Interviewer: The target is the DRBM domain of ribonuclease 3 from Pseudomonas putida: DPKTRLQEFLQSRSCELPRYEVVDIQGEPHCRTFFVECEVVLLNNKSRGQGVSRRIAEQVAAASALIALGV

The starting nanobody is: QLQLVESGGGLVQPGGSLRLSCEASGFIIGIYVTYWYRQAPGKQRELVAFISSGGNTYYADSVKGRFTISRDNAKNTVYLQMNSLRPEDTAIYYCVTIVVKDEKISIYWGKGTPVTVSS

Designer: Every structure and outcome here is a computed prediction, with nothing measured in a laboratory.

Interviewer: Numbering sequentially along each chain, what does p.Val33Met do in the binder's CDR1?

Designer: It is predicted to bind better and becomes the incumbent. Valine meets only target Gln50, whereas the longer, flexible methionine also reaches target Arg48. Binder Tyr35 and Ser53 gain hydrogen bonds to that strand, which probably outweighs some packing lost elsewhere.

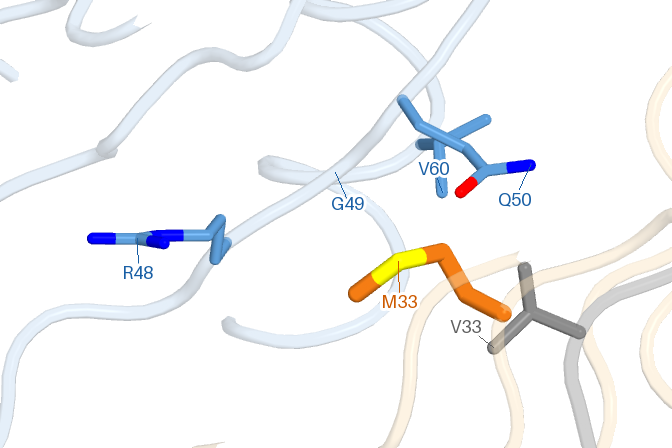
The p.Val33Met edit, with the old side chain gray, the new one orange and target Arg48, Gly49, Gln50 and Val60 blue. Only one of the repeated predictions is pictured each time, with dashes for its possible hydrogen bonds; the description keeps to bonds found in a majority of the models.

Interviewer: And p.Met33Ile at the same position?

Designer: Predicted binding is worse, so methionine stays. Isoleucine keeps contact with target Arg48 and Gln50 and adds Gly49, so the contacts alone do not explain the drop.

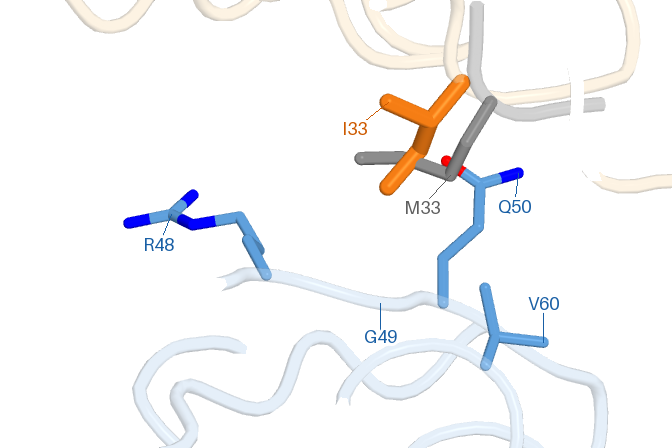
The p.Met33Ile edit beside target Arg48, Gly49 and Gln50.

Interviewer: What about p.Ile105Val in CDR3?

Designer: This mutant is predicted to bind more weakly. The shorter side chain keeps target Gln59 but trades Val60 for Pro2, and binder Ser53 and Tyr58 lose hydrogen bonding. Reaching the hydrophobic Val60 may matter.

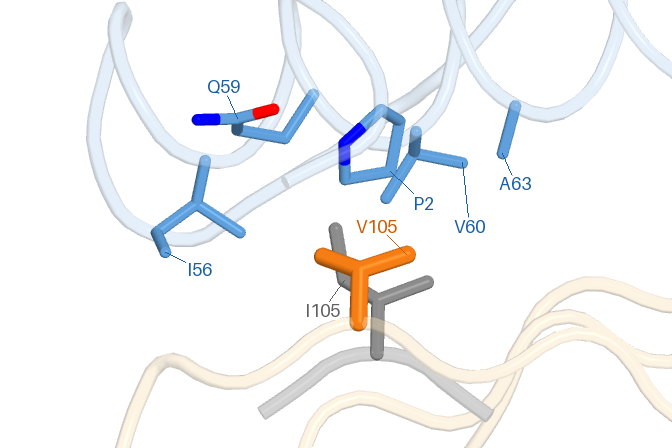
The p.Ile105Val edit with target Pro2, Gln59 and Val60.

Interviewer: How does p.Tyr35Arg fare in CDR1?

Designer: It is predicted to be severely damaging. Tyrosine hydrogen-bonds to the backbone of target Arg48 and rests against Ser64, bridging a strand and a helix. Arginine bonds only to Ser64, while binder Tyr37 loses its own bonds to that serine. A flexible, charged chain seems a poor substitute for the rigid ring.

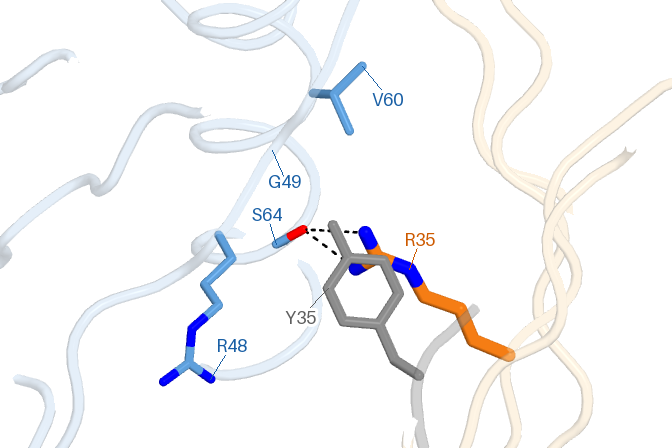
The p.Tyr35Arg edit with target Arg48 and Ser64.

Interviewer: What follows from p.Ile98Thr in CDR3?

Designer: Far weaker binding is predicted. Isoleucine lies against Val60, Ala63 and Ser64 on the target helix. The mutant cannot be placed reliably, so its contacts are unknown, but a smaller, polar residue probably suits this largely nonpolar patch badly.

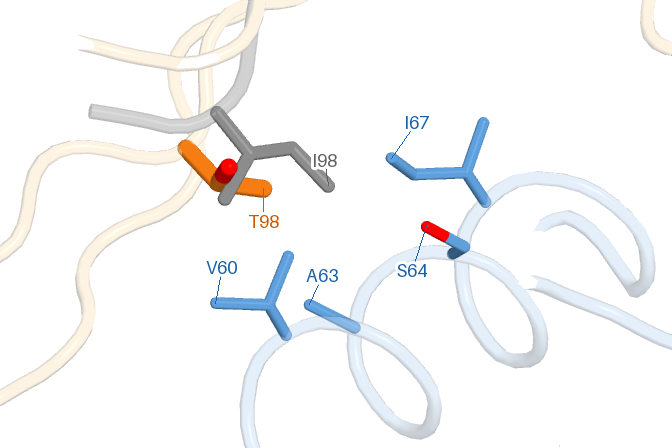
The p.Ile98Thr edit with target Val60, Ala63, Ser64 and Ile67.

Interviewer: And p.Ser53Tyr in CDR2?

Designer: It is predicted to bind much worse. Serine hydrogen-bonds to target Gln50 through both backbone and side chain, whereas tyrosine leans on target Val52 instead. Binder Tyr35 also loses its bridge, suggesting that the bulky ring shifts the binder.

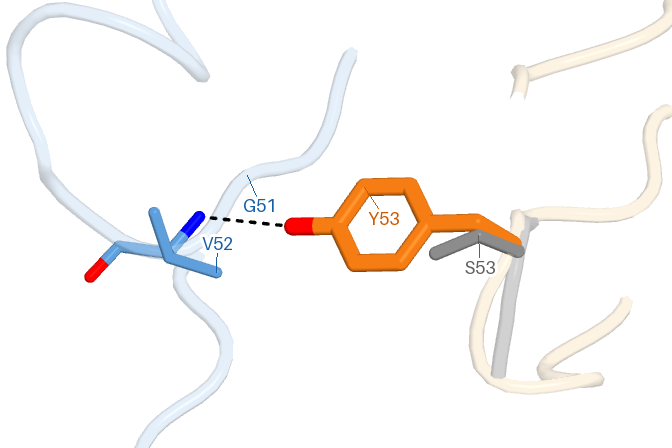
The p.Ser53Tyr edit near target Gly51 and Val52, with the old binder laid onto the new pose.

Interviewer: What does p.Val100Ile do in CDR3?

Designer: The edit is predicted to be strongly deleterious. Valine sits against target Ile56, and with isoleucine no dependable arrangement of the complex emerges. There may be no room for the extra carbon, though no contacts are available to confirm that.

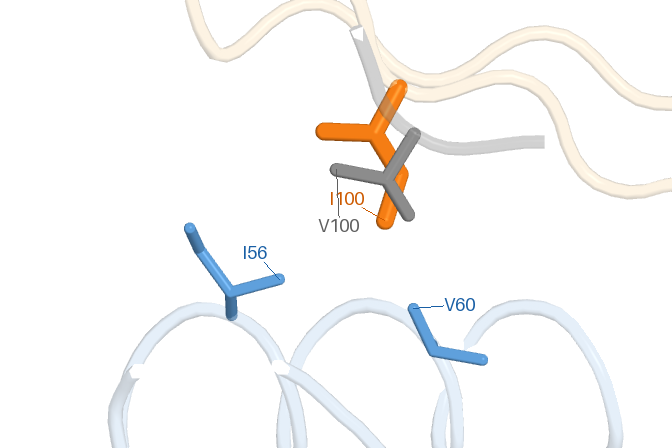
The p.Val100Ile edit beside target Ile56 and Val60.

Interviewer: How about p.Gly54Val in CDR2?

Designer: This mutant is predicted to bind more tightly and takes over as the incumbent. Glycine has no lasting contact, while valine meets Phe35 on a target strand. Covering that aromatic ring with a hydrophobic side chain is the likely gain.

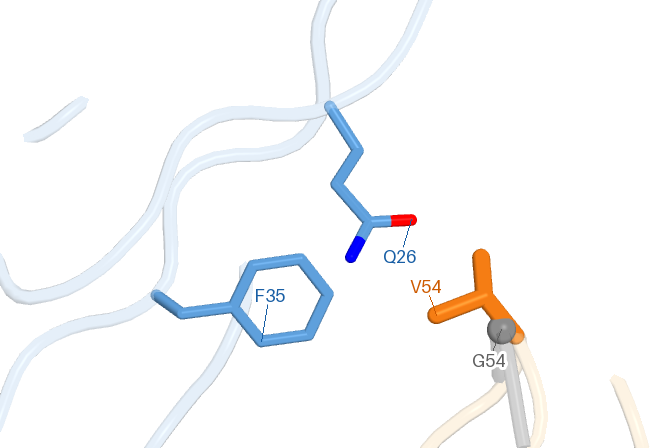
The p.Gly54Val edit with target Gln26 and Phe35.

Interviewer: And p.Ile31Ala in CDR1?

Designer: It is predicted to be neutral, and the incumbent stands. Both residues only graze target Gln50, so the larger side chain apparently contributes little.

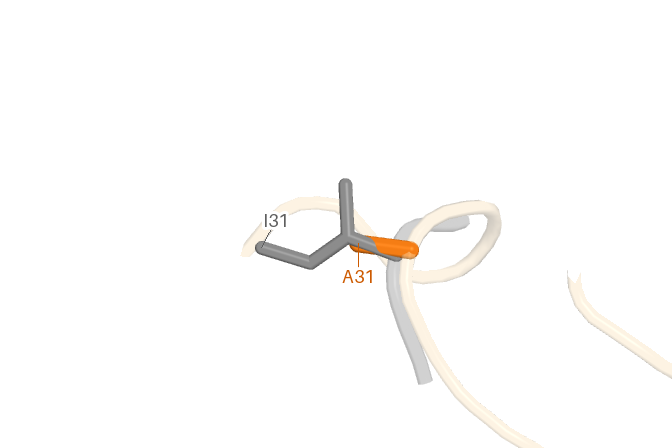
The p.Ile31Ala edit, with no target residue close enough to draw.

Interviewer: What happens with p.Lys104Glu in CDR3?

Designer: The charge reversal is predicted to be tolerated, without benefit, and is not kept. Neither lysine nor glutamate engages the target steadily, which probably explains the indifference.

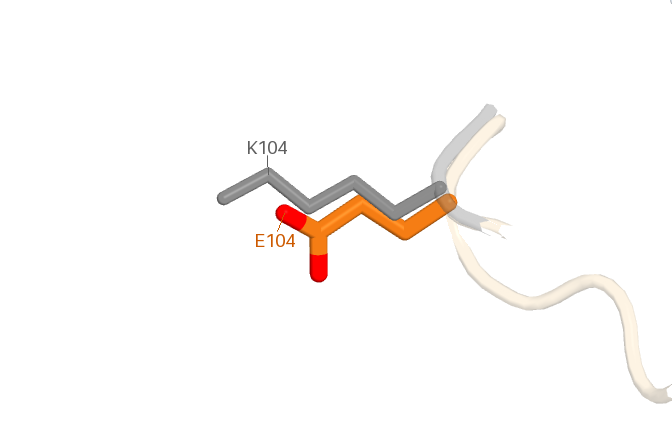
The p.Lys104Glu edit, with no target residue near enough to show.

Interviewer: What about p.Met33His?

Designer: It is predicted to bind far more weakly. In the incumbent, methionine lies along target Arg48, Gly49 and Gln50, but the histidine mutant has no trustworthy placement. A rigid, polar ring may be unable to follow the strand as methionine does.

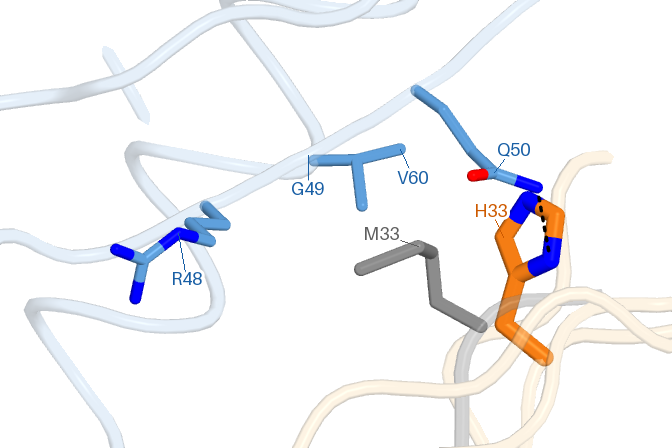
The p.Met33His edit with target Arg48, Gly49 and Gln50.

Interviewer: How does p.Val96Pro fare at the start of CDR3?

Designer: The prediction is that it binds worse. Valine only brushes target Ile67 and proline makes fuller contact, but binder Ile105 slips from target Val60 toward Pro2. Proline restricts the backbone and lacks an amide hydrogen, so it may reshape the loop.

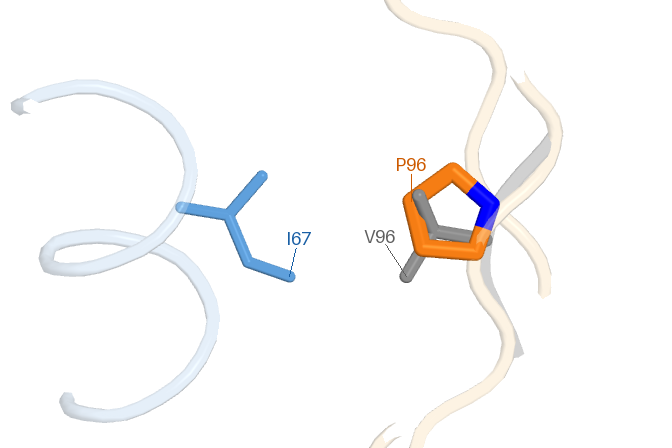
The p.Val96Pro edit beside target Ile67.

Interviewer: And p.Met33Ile again, now that the binder carries Val54?

Designer: Once more it is predicted to be deleterious. Both side chains contact target Arg48, Gly49 and Gln50, so the contacts offer no explanation. Perhaps branching near the backbone, shared by isoleucine and the original valine, fits less comfortably.

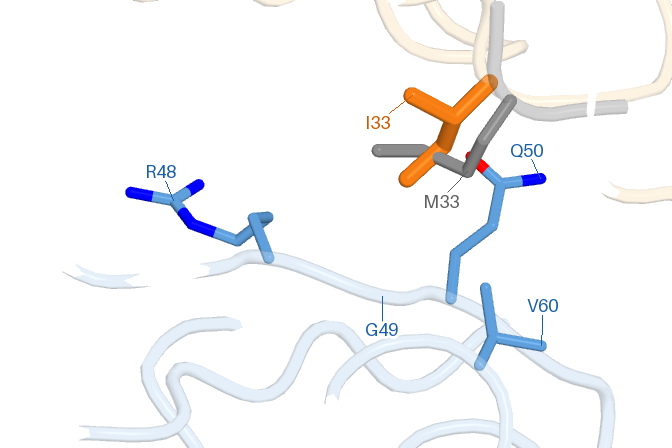
The p.Met33Ile edit alongside target Arg48, Gly49, Gln50 and Val60.

Interviewer: What does p.Tyr58Gly do in CDR2?

Designer: It is predicted to bind far better and is the new incumbent. Tyrosine's hydrogen bond to target Asn45 disappears and glycine makes no stable contact, but binder framework Leu47 now meets target Ser47. Removing the ring may let the surfaces settle together, although that contact hardly explains so large a gain.

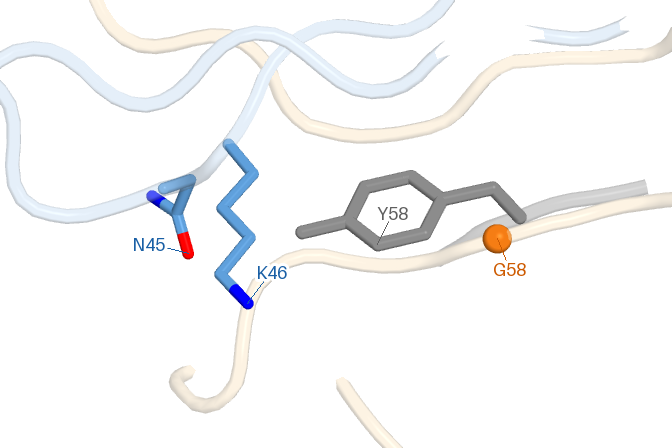
The p.Tyr58Gly edit with target Asn45 and Lys46.

Interviewer: And p.Ile105Thr in CDR3?

Designer: Weaker binding is predicted, so isoleucine stays. Threonine gives up target Gln59 and Val60 for Pro2, and binder Glu103 loses its packing with target Ile56. As with valine, a shorter residue seems unable to reach Val60.

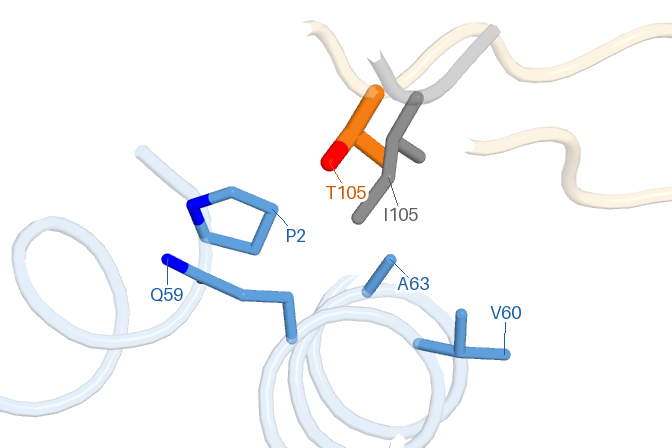
The p.Ile105Thr edit near target Pro2, Gln59 and Val60.

Interviewer: What comes of p.Val54Trp in CDR2?

Designer: It is predicted to bind about as well, so valine remains. Tryptophan keeps target Phe35 and spreads onto target Gln26, Gly27 and Thr33. Covering the phenylalanine may be what counts, with the more polar surroundings adding little.

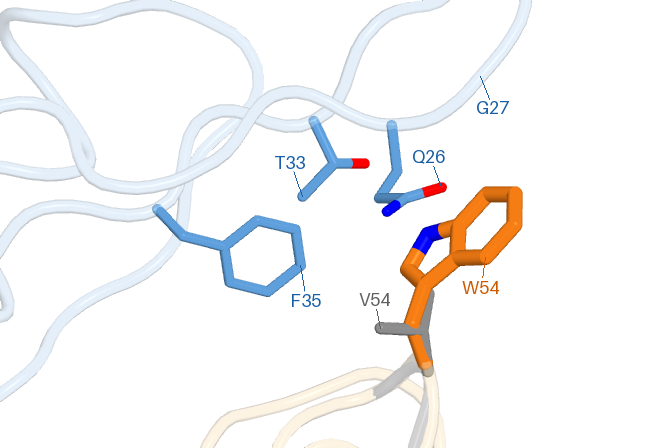
The p.Val54Trp edit with target Gln26, Gly27, Thr33 and Phe35.

Interviewer: How about p.Tyr35Leu in CDR1?

Designer: This edit is predicted to be highly damaging. Leucine has no hydroxyl to bond with the backbone of target Arg48 and scarcely reaches Ser64. Binder Ile31 and Tyr37 lose hydrogen bonding, and Leu47 leaves target Ser47. Hydrophobic bulk alone appears insufficient here.

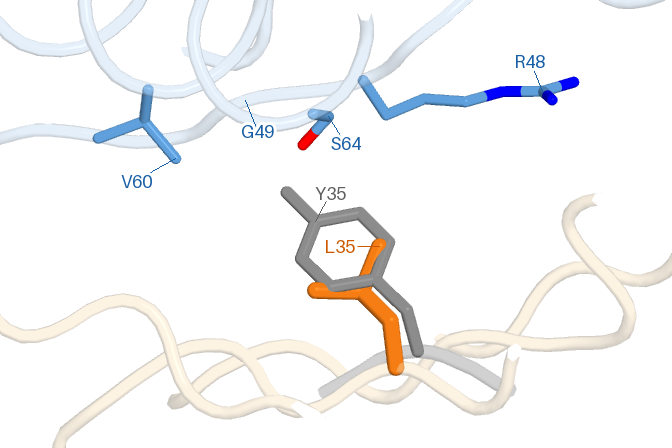
The p.Tyr35Leu edit beside target Arg48 and Ser64.

Interviewer: Which design is best overall?

Designer: The one carrying p.Val33Met/p.Gly54Val/p.Tyr58Gly, which is predicted to bind far better than the start and has a confidently modelled interface. Its sequence is: QLQLVESGGGLVQPGGSLRLSCEASGFIIGIYMTYWYRQAPGKQRELVAFISSVGNTGYADSVKGRFTISRDNAKNTVYLQMNSLRPEDTAIYYCVTIVVKDEKISIYWGKGTPVTVSS

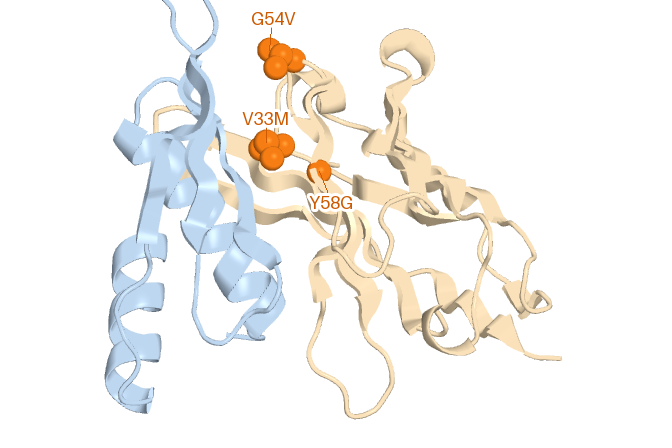
The final complex, with the target pale blue, the binder pale orange and the side chains that differ from the start as orange spheres.

Interviewer: What does this target want from a binder?

Designer: The predictions favor gripping its strands and helix together. On the strand side, they prefer flexible methionine at binder position 33 along target Arg48 to Gln50, a small hydrogen-bonding serine at 53, and a hydrophobic residue at 54 over target Phe35, where valine suffices. Binder Tyr35 links strand to helix, and glycine is favored over tyrosine at 58.

Along the helix, they favor closely fitted aliphatic residues: binder Ile98 against target Val60, Ala63 and Ser64, binder Val100 against Ile56, and binder Ile105 against Gln59 and Val60. Binder Tyr37, Arg45, Ile107 and Trp109 gather around target Ile67, though no edit tests them.

The predictions argue against replacing binder Tyr35, shortening Ile105, or introducing polarity at 98, extra bulk at 53 or 100, proline at 96, or a branched residue or histidine at 33. Extra contacts alone are no guarantee of better predicted binding.